The target was preprotein translocase subunit SecA from Symmachiella.

Target sequence: MGLWDMLFGGGCPASVDVSGDHIWMSHAAKFHGIGRQLTETGDSAGVLLIAHFDETLAQLDAITAADHFNVPVHAILAQDLSTDIAIRWRMEQTATIDLIVADRHPLWSVDGELLQFAGELPCRCRVAYHQSLQDPLVKRFTGAWLEPMLEQMGMKADEAISSPLVSKRIKAMQKRIEAKAFGNHRAASATEWFELNFPES

Starting minibinder sequence: MSEDEESERRFLFGMIGFANGNPELLERILDDFFGEDLDEDDREYIELIREVHRDPTEDSIERFDEFIREYISR

Predicted complex (target, then binder):
């Protein structure tokens, strides 16, 4: 548990506005949705596209290379975040920066370090999380009923779920994983992370 | 109704519809989704879902919808 969680009881700083998770039907739909969101950030001073894993970062890099955007856009690993970006982008107290996070880390405490970073910036931050049904973390709280159910209710391939209750279930799973993980060895993907750090059987 | 309220409602009614009057299937879905370590809000959600599944009246659905609105506004 980080100092931030202890001080704010799992909340966030006043300068940081966190929306819930957008849960996309597929991996491809997730990155397409992120790309579309980037063309629609009219009041942002800049966007950080954040990944916890190299495979996610590679997809984000492809997005930034494929088009031109109305604002500065930078893809980066969460572990490489530094307040030096504030100097480079000339961030001021009245500016708003968007942090678009394209996966969640399996460990709640590691994921929470992102919000600490956001609170240390000299500007306002909006944080949005994107995941998919194909992400290993999301798969851990869903059963064989989920895909047939989504099909029956008419979910389209390019839709996302934005349920606060689903976000709560993801947090509960992250905390359970943290209680059982035996390390945090660096991995290129969430799948590899579980292989290296979590007692699967 | 906000976009989050609509999305949450749609997701939960998806569970109810998929269970289609089968309480044993509903319980398996709820166990998978909610898991263990339930807090007070989780328990109330579960009871309201059970109620709507068992008896989908204007009354049970309105109590369900009111809880969603209250939960999201927290």
């Amino acid at each position: 548990m980080g100092l931030w969680d202890m001080l704010f009881g799992g909340g966030c700083p006043a300068s940081v506005d966190v929306s819930g998770d957008h849960i996309w039907m597929s991996h491809a739909a997730k990155f397409h949705g992120i790309g579309r969101q980037l063309t629609e950030t009219g009041d942002s001073a800049g966007v950080l596209l954040i990944a916890h894993f190299d495979e996610t970062l590679a997809q984000l890099d492809a997005i930034t290379a494929a088009d031109h955007f109305n604002v500065p856009v930078h893809a980066i690993l969460a572990q490489d975040l530094s307040t030096d970006i504030a100097i480079r982008w000339r961030m001021e107290q009245t500016a708003t920066i968007d942090l678009i996070v394209a996966d969640r880390h399996p460990l709640w405490s590691v994921d929470g370090e992102l919000l600490q970073f956001a609170g240390e910036l000299p500007c306002r931050c909006r944080v949005a999380y994107h995941q998919s049904l194909q992400d290993p973390l999301v798969k851990r709280f869903t059963g064989a009923w989920l895909e047939p159910m989504l099909e029956q209710m008419g979910m389209k391939a390019d839709e996302a779920i934005s349920s606060p209750l689903v976000s709560k279930r993801i947090k509960a799973m992250q905390k359970r994983i943290e209680a059982k993980a035996f390390g945090n060895h660096r991995a290129a993907s969430a799948t590899e992370w579980f292989e290296l750090n979590f007692p699967e059987s | 109704m906000s976009e989050d309220e609509e999305s949450e409602r749609r997701f939960l009614f998806g569970m109810i519809g998929f269970a289609n009057g089968n309480p044993e299937l509903l319980e398996r879905i709820l166990d998978d989704f909610f898991g263990e370590d339930l807090d007070e809000d989780d328990r109330e959600y579960i009871e309201l879902i059970r109620e709507v599944h068992r008896d989908p009246t204007e009354d049970s659905i309105e109590r369900f919808d009111e809880f969603i609105r209250e939960y999201i506004s927290r």

All structures and effects on binding were computed, not measured.

When the binder received glutamate in place of Asp4 and phenylalanine in place of Tyr71, predicted binding became tighter. In helix 1, Glu4 still lay against the target's Pro164 but lacked the aspartate's hydrogen bond to Ser162. In helix 4, Phe71 kept the target's Pro164 and Leu165 and also reached Lys168. A ring without a hydroxyl may suit this largely nonpolar patch, though neither replacement was tested alone. Both were carried forward.

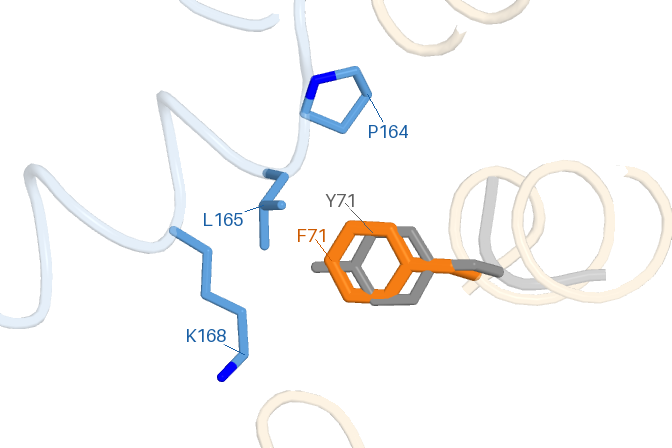
Phenylalanine (orange) in place of Tyr71 (gray), with the target's Pro164, Leu165 and Lys168 (blue). Only one of the repeated predictions is pictured each time, with dashes for its possible hydrogen bonds; the discussion ignores those that don't recur across predictions.

Following the introduction of methionine in place of Ile29 and glutamine in place of Asp42, modelled binding fell far below that of the best design so far. Met29, in helix 2, still met the target's Trp145. In helix 3, neutral Gln42 could not keep the salt bridge to the target's Lys168, a likely part of the cost. The binder's Ser7, Glu8 and Phe11 also lost some packing.

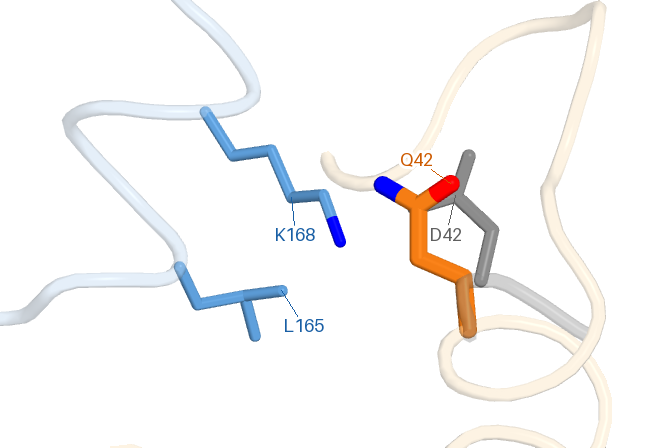
Glutamine in place of Asp42, with the target's Leu165 and Lys168.

For methionine in place of Leu12 and alanine in place of Gly35, the prediction was worse binding. Met12 rested on the target's Leu165 as leucine had, while loop position 35 went from grazing the target's Arg169 to grazing Arg176. These contacts did not explain the decline.

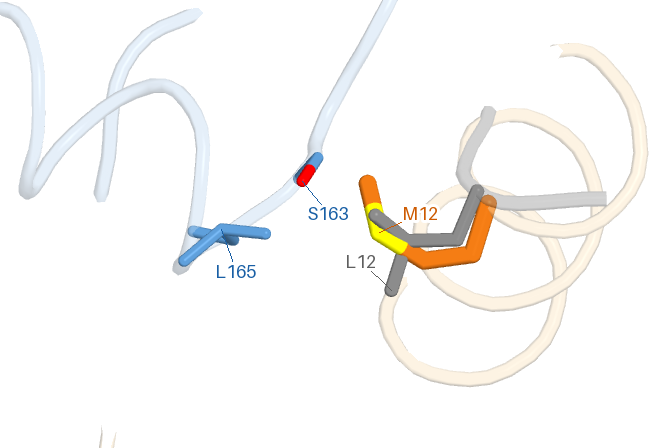
Methionine in place of Leu12, with the target's Ser163 and Leu165.

Swapping in glutamine in place of Glu8 and tryptophan in place of Ile29 left a much weaker predicted binder. Gln8 kept the hydrogen bonds to the target's Ser163 and Leu165 backbone but no longer packed against Pro164 or Leu165. Trp29 stayed on the target's Trp145, while the binder's Met15 and Phe71 each lost packing. The missing charge or the added bulk may have disturbed the fit.

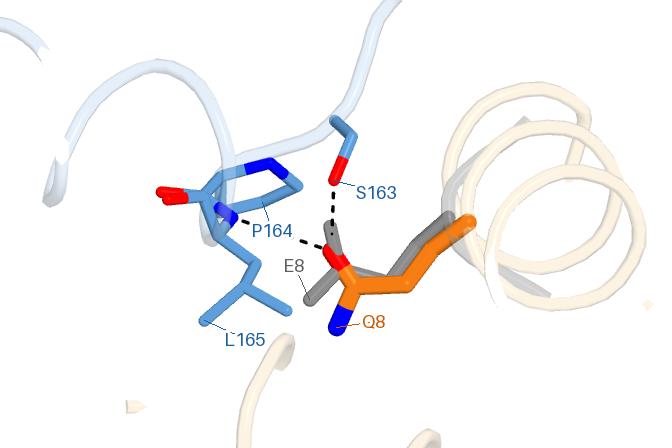
Glutamine in place of Glu8, with the target's Ser163, Pro164 and Leu165.

With leucine in place of Arg10 and glutamate in place of Asp32, the mutant was expected to bind far worse. Arg10, in helix 1, had lain along the target's Met153, hydrogen-bonded to the Gly154 backbone and formed a salt bridge with Glu159. Asp32, in helix 2, had touched and hydrogen-bonded to the target's Trp145. Leucine cannot supply arginine's polar bonds, but the mutant could not be placed reliably, so its contacts were unknown.

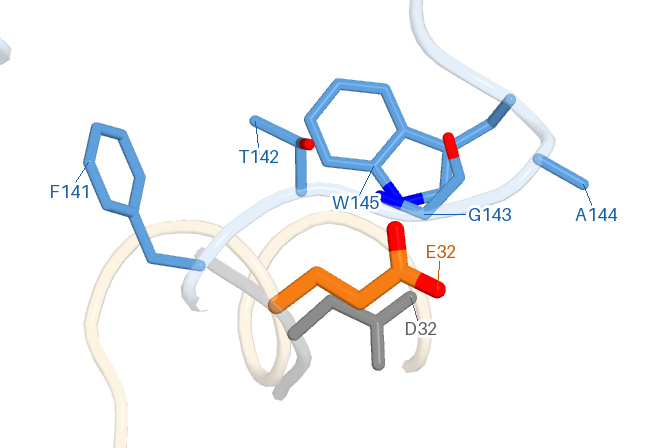
Glutamate in place of Asp32, laid onto the earlier design's pose, with the target's Phe141 through Trp145.

When the binder received serine in place of Glu4 and asparagine in place of Arg10, predicted binding became looser. Ser4 only brushed the target's Ser162 and Pro164. Asn10 hardly reached the target's Met153, and the bonds to Gly154 and Glu159 disappeared. Both side chains were probably too short to do the work of those they replaced.

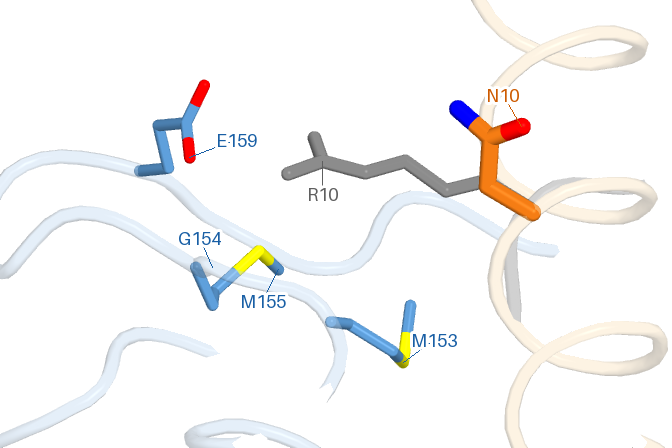
Asparagine in place of Arg10, with the target's Met153, Gly154 and Glu159.

Following the introduction of glutamate in place of both Leu12 and Phe18, computed binding was greatly reduced. Glu12 still met the target's Leu165, and Glu18 kept the target's Pro148 and Met149 but lost Trp145. Earlier in helix 1, Glu4 and Ser7 let go of the target's Pro164 and Ser162. Holding charges against nonpolar side chains, partly away from water, was a plausible penalty.

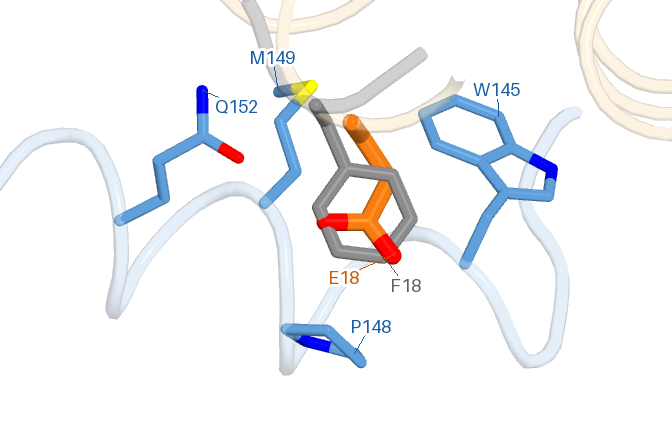
Glutamate in place of Phe18, with the target's Trp145, Pro148 and Met149.

For methionine in place of Phe33 and alanine in place of Gly35, the prediction was far worse binding. Phe33, in helix 2, had nestled among the target's Phe141, Trp145, Leu165, Val166 and Arg169, whereas Gly35 had made only glancing contact. No dependable arrangement emerged for the mutant. A flexible methionine may fill that site less well than a flat ring, though Ala35 could have contributed.

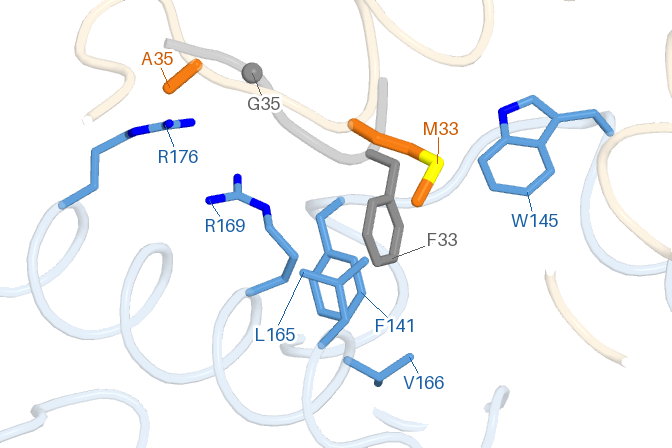
Methionine in place of Phe33 and alanine in place of Gly35, laid onto the earlier design's pose, with the target's Phe141, Trp145, Arg169 and Arg176.

Swapping in tyrosine in place of Ser7 and serine in place of Asp39 left a much weaker predicted binder. Ser7 had sat against the target's Ser162 and hydrogen-bonded to its backbone, and Asp39, in a loop, had formed a salt bridge with the target's Lys168. The mutant's placement was uncertain, so crowding by tyrosine and loss of the charge pair remained only possible causes.

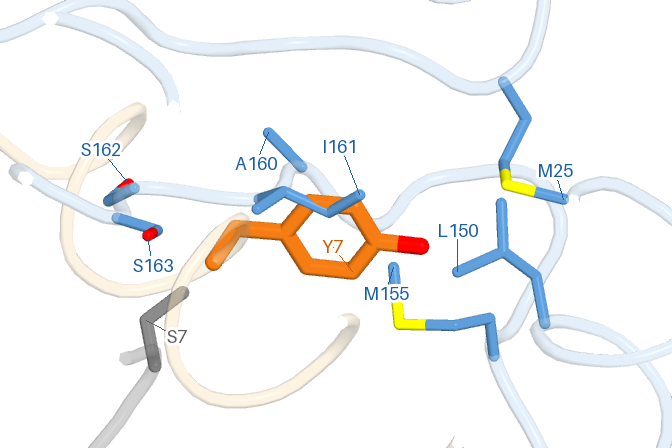
Tyrosine in place of Ser7, laid onto the earlier design's pose, with the target's Ile161, Ser162 and Ser163.

With aspartate in place of Phe11 and histidine in place of Asp39, the mutant was expected to bind far worse. Phe11 had reached from helix 1 into the target's Leu146, Met149, Ile161 and Val166, a hydrophobic cluster presumably ill suited to a small acid. Histidine also removed a negative charge facing the target's Lys168. The modelled complex was too uncertain to show new contacts.

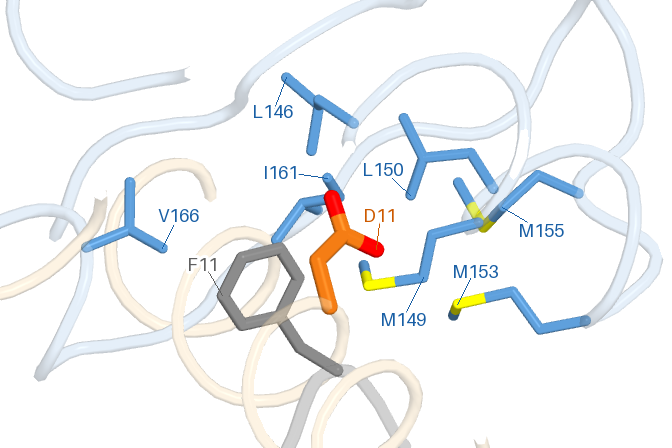
Aspartate in place of Phe11, laid onto the earlier design's pose, with the target's Leu146, Met149, Ile161 and Val166.

When the binder received phenylalanine in place of Arg10 and glutamate in place of Asp32, predicted binding became much looser. Phe10 settled against the target's Leu150, Met153 and Met155 but gave up the bonds to Gly154 and Glu159. Glu32 engaged the target's Trp145 as aspartate had, and the binder's Leu12 slipped off the target's Leu165. Extra nonpolar contact may not have repaid the lost polar bonds, although the longer Glu32 could also have been costly.

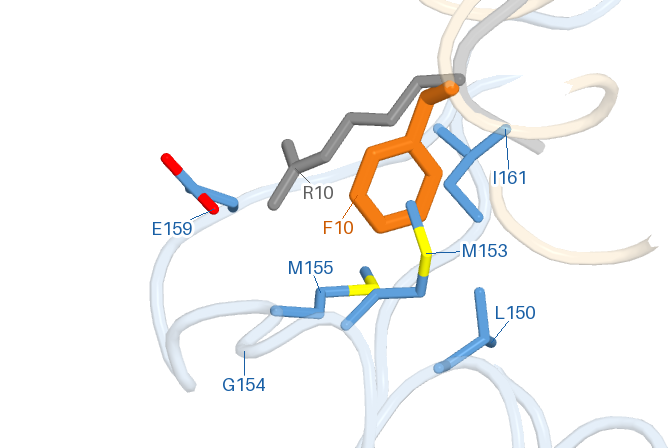
Phenylalanine in place of Arg10, with the target's Leu150, Met153, Met155 and Glu159.

Following the introduction of proline in place of Glu36 and valine in place of Ile72, modelled binding was enhanced. Pro36 pressed against the target's Arg176, which glutamate had scarcely reached, and may also have stiffened its loop. Val72, in helix 4, preserved the contact with the target's Pro164. Their contributions could not be separated, and this mutant became the best design so far.

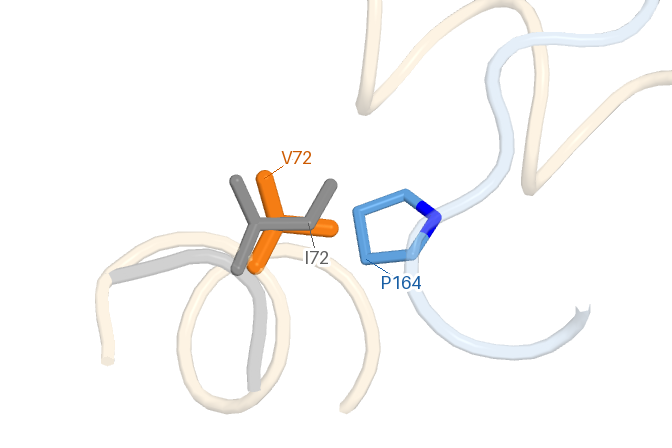
Valine in place of Ile72, with the target's Pro164.

For lysine in place of Asn20 and arginine in place of Glu47, the prediction was better binding. Neither position 20, in a loop, nor position 47, in helix 3, touched the target consistently before or after. Elsewhere, the binder's Phe18 gained contact with the target's Gln152, and Phe11 lost the target's Leu146. The contacts offered no clear reason for the gain. Both replacements were carried forward.

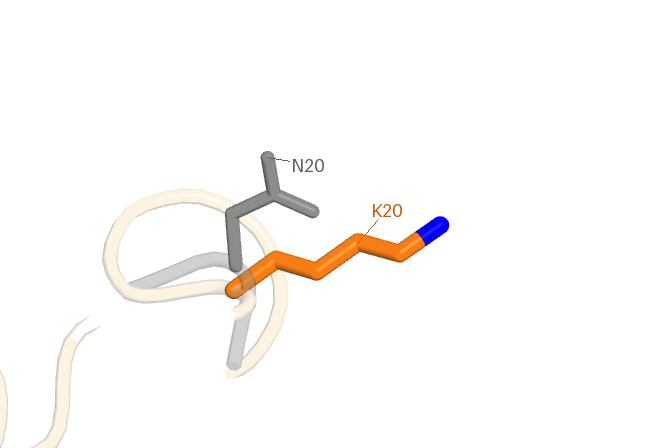
Lysine in place of Asn20, with no target residue near enough to be drawn.

Swapping in aspartate in place of Glu8 and glutamate in place of Asp37 left a weaker predicted binder than the best design so far. Asp8 kept the glutamate's contacts, but in the loop, Glu37 lost the salt bridge to the target's Arg176. The binder's Ser7 gained a hydrogen bond to the target's Ser163 backbone, while Arg10 lost its bond to the target's Gly154. Since the charges were unchanged, side-chain length seemed to matter at one or both sites.

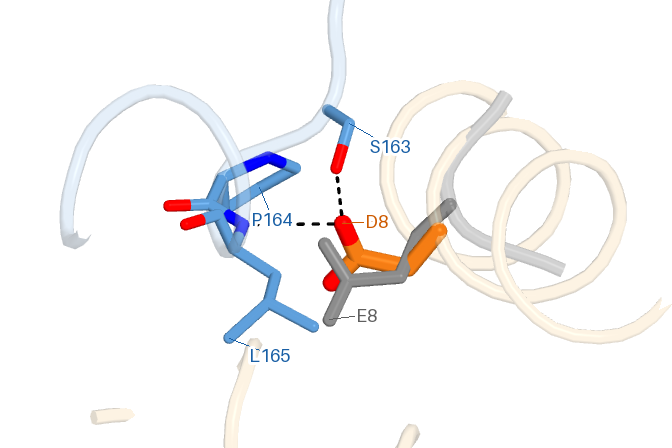
Aspartate in place of Glu8, with the target's Ser163, Pro164 and Leu165.

With glutamine in place of Glu4 and tyrosine in place of Phe33, the mutant was expected to bind worse. Gln4 stayed on the target's Pro164 and added a hydrogen bond to its Ser19 backbone. Tyr33 lost the target's Val166 and a backbone hydrogen bond to Arg169. The binder's Phe11 regained the target's Leu146, but Asp37 lost its salt bridge. The added hydroxyl may have shifted the ring and the neighbouring loop.

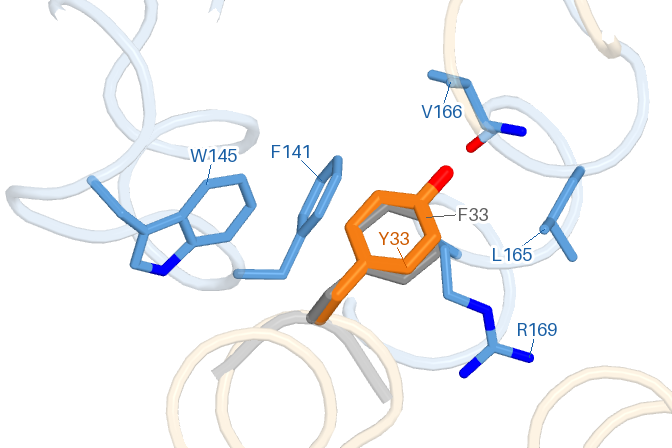
Tyrosine in place of Phe33, with the target's Phe141, Trp145, Val166 and Arg169.

When the binder received glutamine in place of Phe34 and tryptophan in place of Pro36, predicted binding became much looser. Phe34, in helix 2, had covered the target's Leu165 and bonded through its own backbone to Arg169, while Pro36 had leaned on the target's Arg176. The mutant found no trustworthy position, so lost hydrophobic cover and a disturbed loop were only conjectures.

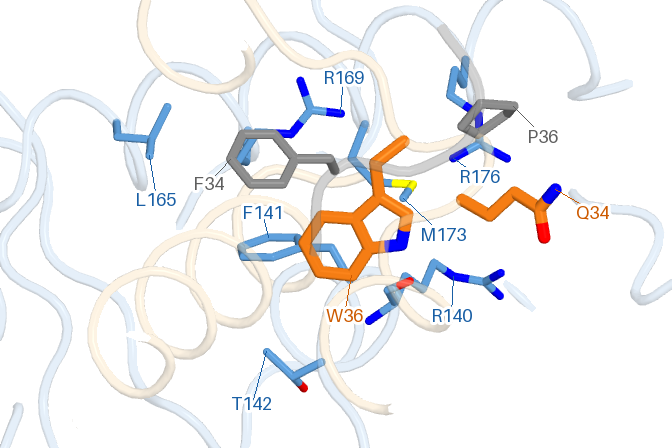
Glutamine in place of Phe34 and tryptophan in place of Pro36, laid onto the earlier design's pose, with the target's Leu165, Arg169 and Arg176.

Following the introduction of glutamate in place of both Arg10 and Pro36, computed binding was reduced. Glu10 merely skimmed the target's Met153 and lost the bonds to Gly154 and Glu159, whose like charge probably repelled it. Glu36 kept only faint contact with the target's Arg176. The binder's Glu8 and Leu12 also lost packing.

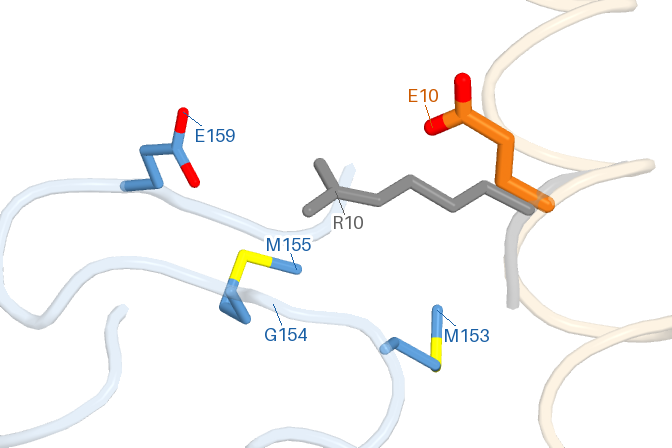
Glutamate in place of Arg10, with the target's Met153, Gly154 and Glu159.

The best design overall carried Glu4, Lys20, Pro36, Arg47, Phe71 and Val72. It was predicted to bind far better than the starting design, with a confidently modelled interface.

Final sequence: MSEEEESERRFLFGMIGFAKGNPELLERILDDFFGPDLDEDDREYIRLIREVHRDPTEDSIERFDEFIREFVSR

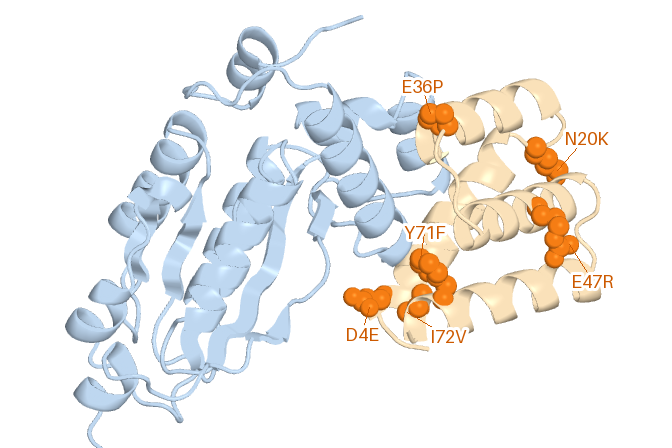
The final complex, with the target in pale blue, the binder in pale orange and side chains that differ from the start as orange spheres.

The predictions favored a hydrophobic centre, with the binder's Phe11, Met15, Phe18 and Phe33 covering the target's Trp145, Met149 and Val166. The binder's Leu12, Phe34, Tyr45, Phe71 and Val72 gathered around the target's Pro164 and Leu165. At the edge, they favored a small Ser7 and an acidic Glu8 along the target's Ser162 to Leu165, and a long, positive Arg10 facing the target's Glu159. They also favored aspartates at binder positions 37, 39 and 42 opposite the target's Arg176, Lys168 and Arg169, along with Pro36 in the loop and Asp32 by the target's Trp145.

Mutants were predicted to do worse when they put charged or polar groups into the hydrophobic centre, enlarged Ser7, replaced Arg10 or removed salt bridges. Because replacements always came in pairs, each preference for a single position remained an inference.